# Mutating a minibinder against an Actinomycetes HNH endonuclease

An aspartate sat at one end of a largely helical site on this Actinomycetes HNH endonuclease, hydrogen-bonded to the backbone where the second helix of a 63-residue minibinder began. That helix ran across a surface rich in alanine and threonine, with a binder strand alongside.

Target sequence: MIPLDPPAMKVKDTLTAACGRMQNSVLRLRLLAREKDLSAAEKTYTDAAEHNALYALAVTARDAEEQIPDRDGEHLRNLYSAGLVGRKHGREKYDELKARAPFGRCLLCGNSEIGSLDHHLPKDTLPLFTICPVNLVPACSKCNQAKGDRIGATASQRTLHPYYDRPGQAGRYLFADITSWPVQFRIQALPVWDAELRARVGHHFVTFNLAQRYAEFCISVLTANQWLHQKIRRESGLSALTAHLQEDAEQHASTHGLNTWDTALRYGLADSNWYLHHGVNQNP

Starting binder: MTKEEYERKLEKVEGWKKGQELNLYIDDGKRSLTISSSPNLEANYLAVRLAKYVIEEAIKRKE

A model of the two together, with the target as the first chain:
């Protein structure tokens, strides 16, 4: 998960842009008239996120929608696909949100190319959040499909929100264990995490299949650096290779963060006696 | 805020009906939450139900 500040863009901006040049003028005016309701929903969303209450909001909104569907619910869902994604001015807002992702990487897995925006709270069951910028997370297609439209049975079954969750604020929690190929990634909970955050970090890791996917992502990086690591070990010894790997990890952490898969990999290589003696000469 | 202050705010929230105005300030010791509703906003039920959740959690912490 790559943390990113919430966008400054507001739902009034996405509504205006997505409704621009809509041919059905009656529908366009009807949807534009929802601005205050959508802005109120946006404020409630932000308040819930900041009070660790997005699950409670999601359940409450789903239950209310099931009893009395929003009169514009289907139009709001279509406004996302036809208006925000499909129309020129809506597309400009959509692309602006996607472009905020550091290095063009998916915020959910931290590696794959962004394909779309993921609805953190699902649009199909929660139409008031369909075009809400803080509910729209740059994600790869694999993460978007894996998350689906679930709300979960408990608060602990909500995946991490890149805009509001900061699991790595106190240190490293993502580790690469390197005792053989493939690399084994794990979560080490930080003492400051409450039980819900610990469960949600674990749930996020499982939902997106990150243990397996991170092991697969490592192959390219390992292959690209294998000759250099062999050369350093041969010419300058194991201590020099360890120092290089540690420095490389610190450099990568300074540009990409402490808890990316490839920062964890680099620290894992520096700490792996097996890599230094054996793995460096074995195909990953 | 005291448990009794939270309980009074909870009564206002539980008595709220669609179309009514609701104005609340809630401080749970970590963050503050301001809820203002207009009688004509359909999305107000989200803010009211969020307020209920926040108040109920605050009462539990006082026990």
């Amino acid at each position: 998960m790559i943390p990113l500040d919430p966008p400054a863009m507001k739902v009034k901006d996405t509504l205006t842009a997505a409704c621009g040049r809509m041919q059905n003028s009656v529908l366009r005016l009807r949807l534009l008239a929802r601005e205050k309701d959508l802005s109120a929903a946006e404020k409630t969303y932000t308040d819930a996120a900041e009070h660790n209450a997005l699950y409670a909001l999601a359940v409450t909104a789903r239950d209310a929608e099931e009893q009395i569907p929003d009169r514009d619910g289907e139009h709001l869902r279509n406004l996302y696909s036809a208006g925000l994604v499909g129309r020129k001015h809506g597309r400009e807002k959509y692309d602006e949100l996607k472009a905020r992702a550091p290095f063009g990487r998916c915020l959910l897995c931290g590696n794959s190319e962004i394909g779309s925006l993921d609805h953190h709270l699902p649009k199909d069951t929660l139409p008031l959040f369909t075009i809400c910028p803080v509910n729209l997370v740059p994600a790869c297609s694999k993460c978007n499909q894996a998350k689906g439209d679930r709300i979960g049975a408990t608060a602990s079954q909500r995946t991490l929100h890149p805009y509001y969750d900061r699991p790595g604020q106190a240190g490293r929690y993502l580790f690469a264990d390197i005792t053989s190929w493939p690399v084994q990634f794990r979560i080490q909970a930080l003492p400051v995490w409450d039980a819900e955050l610990r469960a949600r970090v674990g749930h996020h890791f499982v939902t997106f299949n990150l243990a397996q996917r991170y092991a697969e992502f490592c192959i390219s990086v390992l292959t690209a650096n294998q000759w250099l690591h062999q050369k350093i070990r041969r010419e300058s010894g194991l201590s020099a290779l360890t120092a290089h790997l540690q420095e490389d990890a610190e450099q990568h952490a300074s540009t990409h963060g402490l808890n990316t898969w490839d920062t964890a990999l680099r620290y894992g290589l520096a700490d792996s006696n097996w890599y230094l003696h054996h793995g460096v000469n074995q195909n990953p | 805020m005291t448990k009794e202050e939270y309980e009074r705010k909870l009564e206002k929230v539980e008595g709220w009906k669609k179309g009514q105005e609701l104005n609340l300030y809630i401080d749970d010791g970590k963050r503050s939450l301001t809820i203002s509703s207009s009688p004509n906003l359909e999305a107000n039920y989200l803010a009211v139900r969020l307020a209920k959740y926040v108040i109920e959690e605050a009462i539990k912490r006082k026990e």

All structures and binding effects here were predicted by a model, and experiments might show something different. Each variant was built on and compared with the reference, meaning the best design up to that point. Residues belong to the binder unless marked as the target's.

## A43L + Y45H

Early in helix 2, A43 rested against target D37 and hydrogen-bonded to it through the backbone, while Y45 lay on target A64. With leucine and histidine in their places, predicted affinity fell sharply. No reliable binding mode emerged. Leucine may have crowded the approach to the aspartate, although the histidine could also have contributed.

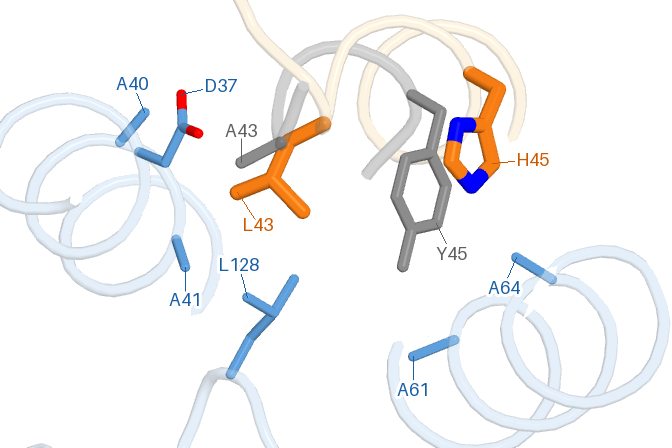
A43L + Y45H near target D37, A40, A41 and A64, with old side chains in gray, new ones in orange and target residues in blue. Here and below, any dashes link polar atoms that lie close in one sampled model; a bond that most other predictions lack is treated as absent in the text.

## E42Y + L46G

E42 formed salt bridges with target R34 and R71 and a backbone hydrogen bond to target D37, and L46 nestled among target A41, T44, L57, A61 and F129. The variant underperformed badly in silico and could not be placed with confidence. Losing ion pairs and hydrophobic packing together was perhaps more than the starting interface could absorb.

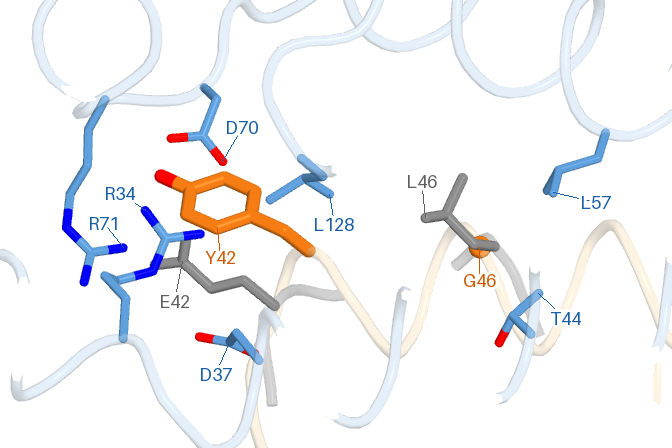
E42Y + L46G superimposed on the reference pose, near target R34, D37, T44, L57 and R71.

## L33Q + Y53Q

L33, on strand 2, leaned against target D47 and H51, and Y53, late in helix 2, covered target A53 and A56. Glutamine at both positions was predicted to diminish binding greatly. The complex became uncertain, plausibly because flexible polar amides replace nonpolar packing surfaces poorly.

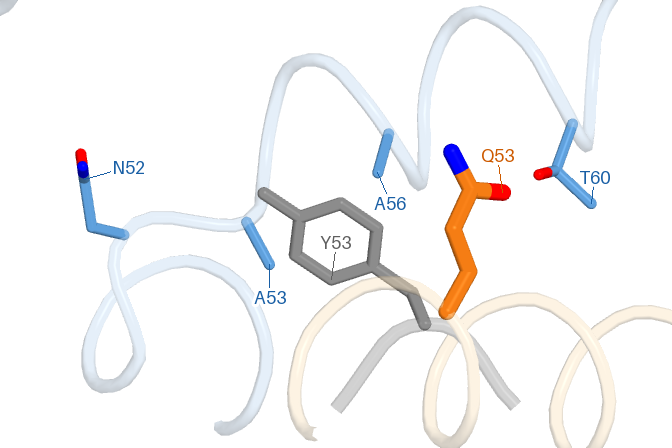
Y53Q laid onto the reference pose, beside target N52, A53, A56 and T60.

## D28T + L46W

The loop residue D28 only grazed target H51, whereas L46 occupied the patch around target L57 and F129. Predicted binding was much reduced, and the model settled on no convincing arrangement. Tryptophan was probably too large for that patch, though its effect was not separated from the loop mutation.

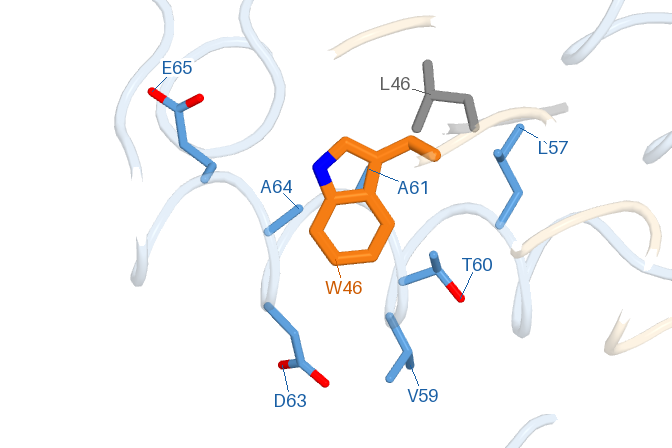
L46W overlaid on the reference pose, among target L57, T60, A61 and A64.

## A43R + Y45I

Arginine replaced the alanine against target D37, and isoleucine the ring on target A64. This pair was expected to reduce affinity, so the starting design remained the reference. Arginine can pair with aspartate, but no dependable pose showed it doing so. Its bulk or the loss of the aromatic ring could have been responsible.

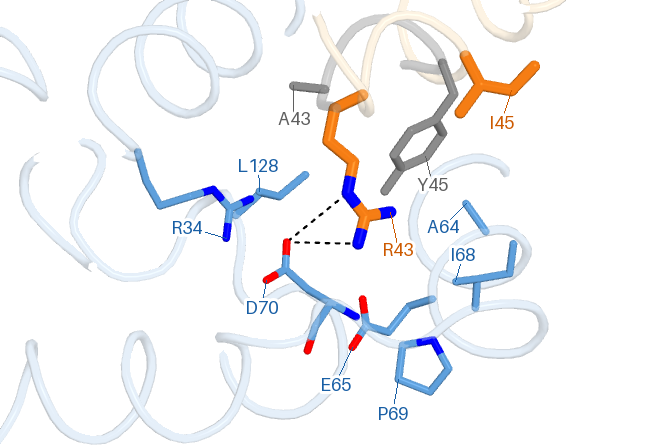
A43R + Y45I with target R34, A64, E65, I68 and D70.

## E42K

Although E42 paired with target R34 and R71, it also lay close to the like charges of target D37 and D70. When its charge was reversed, predicted affinity rose, and the variant became the reference.

K42 lay against target D70. Elsewhere, L46 exchanged target A41 and T44 for target T60, and V54 reached target H51. Relieving repulsion between acids apparently outweighed the lost salt bridges.

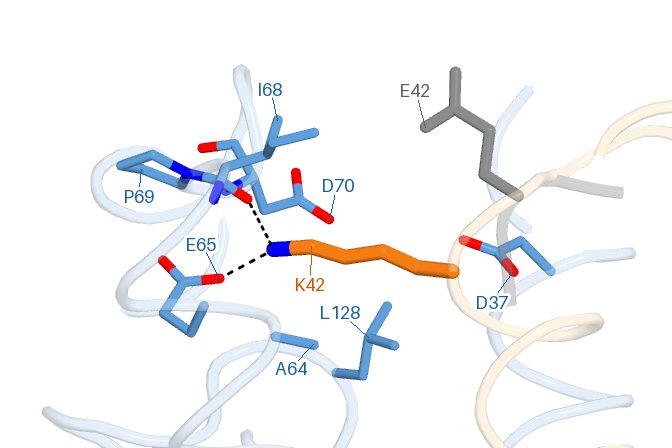
E42K with target D37, I68, P69 and D70.

## A43S + Y45F

In the new reference, A43 touched target D37 and A40, and Y45 still met target A64. Adding a hydroxyl to the first and removing one from the second was predicted to boost binding, and both mutations were kept.

S43 retained the backbone hydrogen bond, added bonds to the side chain and backbone of target D37, and touched target A41. F45 contacted target T60 and A64. Serine seemed small enough to fit while satisfying the aspartate, but either mutation could have supplied the gain.

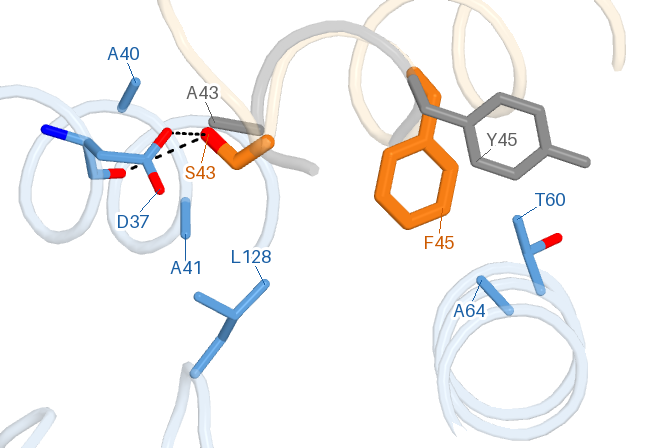
A43S + Y45F with target D37, A40, A41, T60 and A64.

## E14K + K42Y

E14, in helix 1, had no persistent contact with the target. K42 by now formed a salt bridge with target D70 but sat near the positive target R34. The variant outperformed the reference in silico and replaced it.

Y42 kept the backbone bond to target D37 and packed against target R34, I68 and P69, while K14 made no lasting contact. A neutral ring may have suited this mixed-charge corner better than either charge, though an indirect contribution from K14 remained possible.

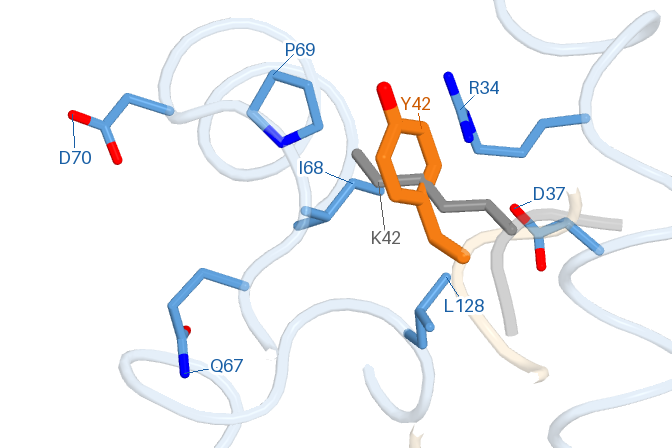
K42Y with target R34, D37, I68, P69 and D70.

## R49H + L50M

Midway along helix 2, R49 rested on target T60 and paired with target D63, while L50 contacted target T44, D47 and A48. Predicted affinity fell, and neither mutation was retained.

H49 and M50 kept the same packing partners, but the salt bridge disappeared and L46 shifted from target F129 to target A61. The shorter, mostly neutral histidine offered a likely explanation, without excluding a cost from methionine.

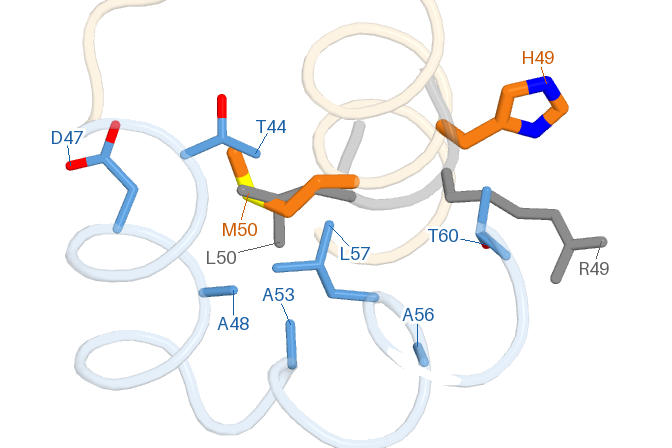
R49H + L50M with target T44, D47, A48 and T60.

## T34S + L46G

T34, on strand 2, made a backbone hydrogen bond to target K43, and L46 sat against target L57, T60 and F129. Predicted binding was improved, making this variant the reference.

S34 preserved the backbone bond, and G46 scarcely reached the target. Y42 traded target R34 for target Q67, R49 gained target V59, and S43 loosened its contact with target D37. Removing the leucine may have let the helix reseat, although T34S was not tested alone. Y42 and G46 had fared badly together in the starting design, so their value evidently depended on the surrounding mutations.

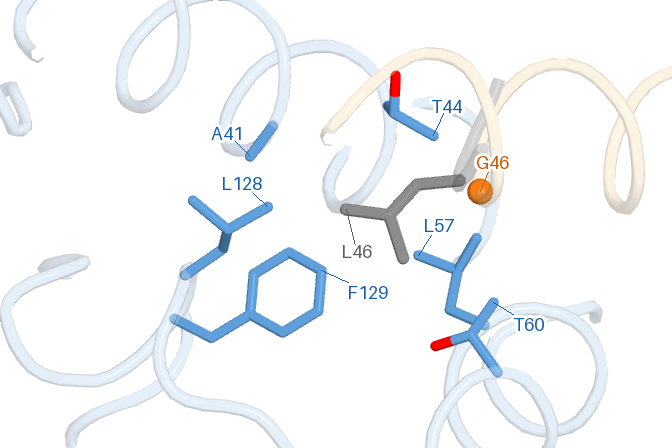
L46G with target T44, L57, T60 and F129.

## K18S + L33I

K18, in a loop, merely brushed target E65, while L33 lay across target D47 and H51. These mutations were expected to reduce affinity severely, and they left the binder without a credible placement. Branching near the backbone may have spoiled the fit at position 33, but the lost lysine could also have mattered.

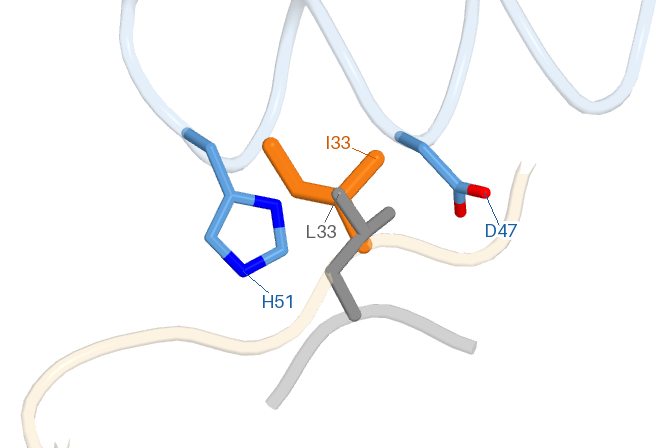
L33I beside target D47 and H51.

## R31Q + F45K

The loop residue R31 hydrogen-bonded to the backbone of target E50 and packed against target E50 and H51. F45 had come to lie on target E65 and E66. Predicted affinity dropped steeply, and the binding geometry was unresolved. Despite the nearby acids, lysine may have been a poor substitute for the ring, or glutamine too short to replace arginine.

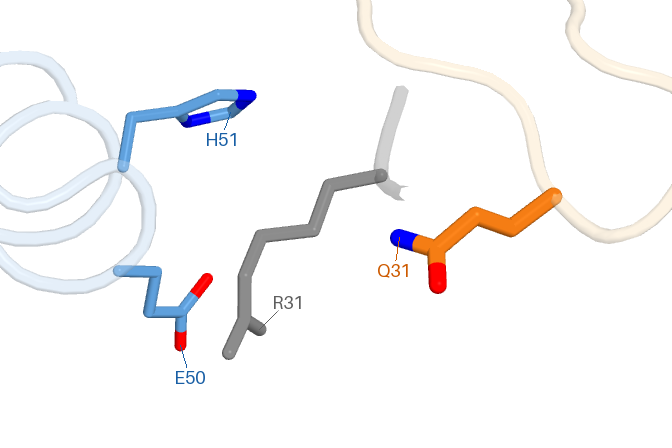
R31Q superimposed on the reference pose, beside target E50 and H51.

## S43L

S43 held target D37 through both backbone and side chain, tucked against target A40 and A41. Leucine alone was predicted to diminish binding drastically. No trustworthy complex remained to inspect, but the result agreed with the earlier leucine and arginine variants in suggesting little room here.

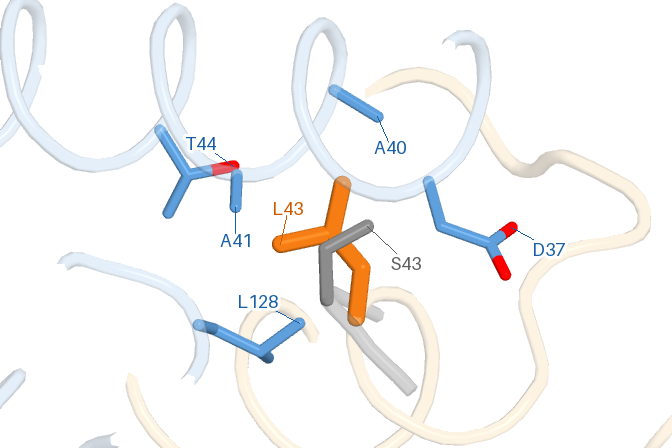
S43L with target D37, A40, A41 and T44.

## Y42N + A47Y

Y42 lay along the target's Q67, I68 and P69, and A47 made only glancing contact with target T44. In silico, the variant underperformed by a wide margin and had no well-defined pose. Asparagine may have given up the ring's packing, or the new tyrosine may have wedged the helix away.

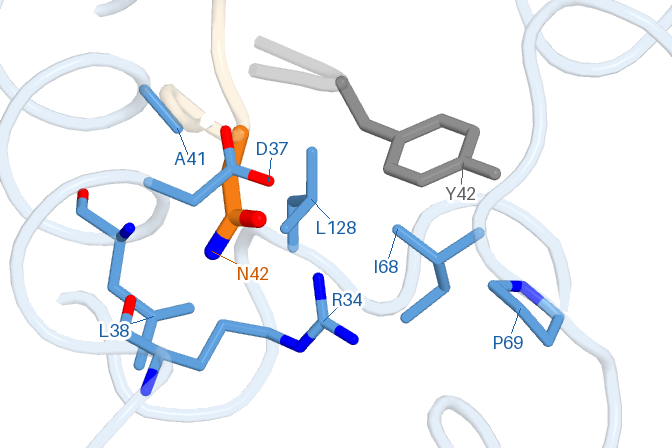
Y42N laid onto the reference pose, near target R34, D37, I68 and P69.

## G46I

G46 sat just within reach of target T44, L57 and T60. With isoleucine there, predicted binding was greatly reduced. I46 contacted target A61 and L128, but S38 lost its hydrogen bond to target K36, S43 left target A40, and F45 left target E66. The branched side chain seemed to gain local packing at the expense of the wider fit.

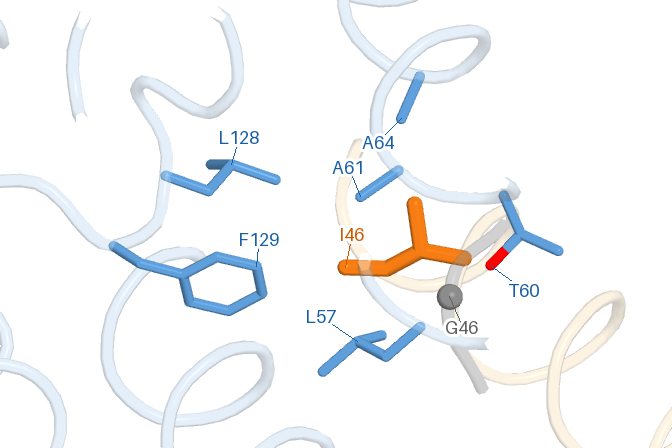
G46I with target L57, T60, A61 and L128.

## The final design and what the target favored

The best design was the reference established by T34S + L46G. It differed from the start by E14K + T34S + E42Y + A43S + Y45F + L46G, with far better predicted binding and a confidently modelled interface.

Final binder: MTKEEYERKLEKVKGWKKGQELNLYIDDGKRSLSISSSPNLYSNFGAVRLAKYVIEEAIKRKE

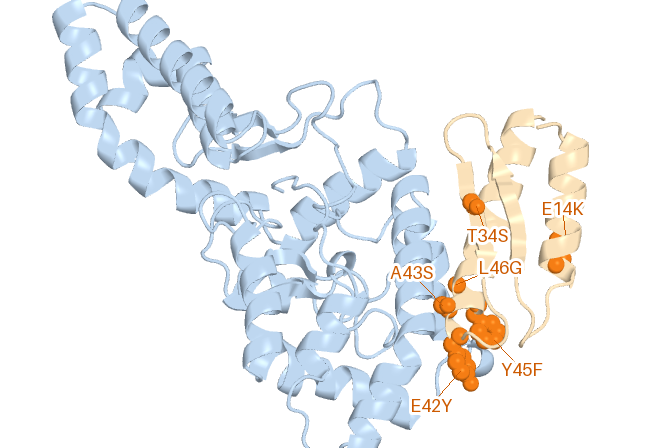
The final complex, with the target in pale blue, the binder in pale orange and side chains that differ from the start as orange spheres.

The predictions favored a helix whose backbone at positions 42 and 43 met target D37. They preferred a small residue at 43, with serine able to add hydrogen bonding, and aromatic rings at 42 and 45 against the target's E65 to P69 stretch. In that setting glycine suited position 46 much better than isoleucine, although leucine had served in earlier references.

Farther along, the favored design kept a long positive side chain in R49, finally paired with target E66, and nonpolar packing from L50, Y53 and V54. Beside the helix, R31 and L33 lay against target H51, the backbone of S34 bonded to target K43, and S38 and L41 met target K36. Support for these individual side chains was weaker, since they were mutated only in pairs or not at all.

The predictions argued most directly against bulk at 43, isoleucine at 46 and glutamate at 42. Paired mutations also cautioned against large aromatics at 46 or 47, and against giving up R31, L33, R49 or Y53.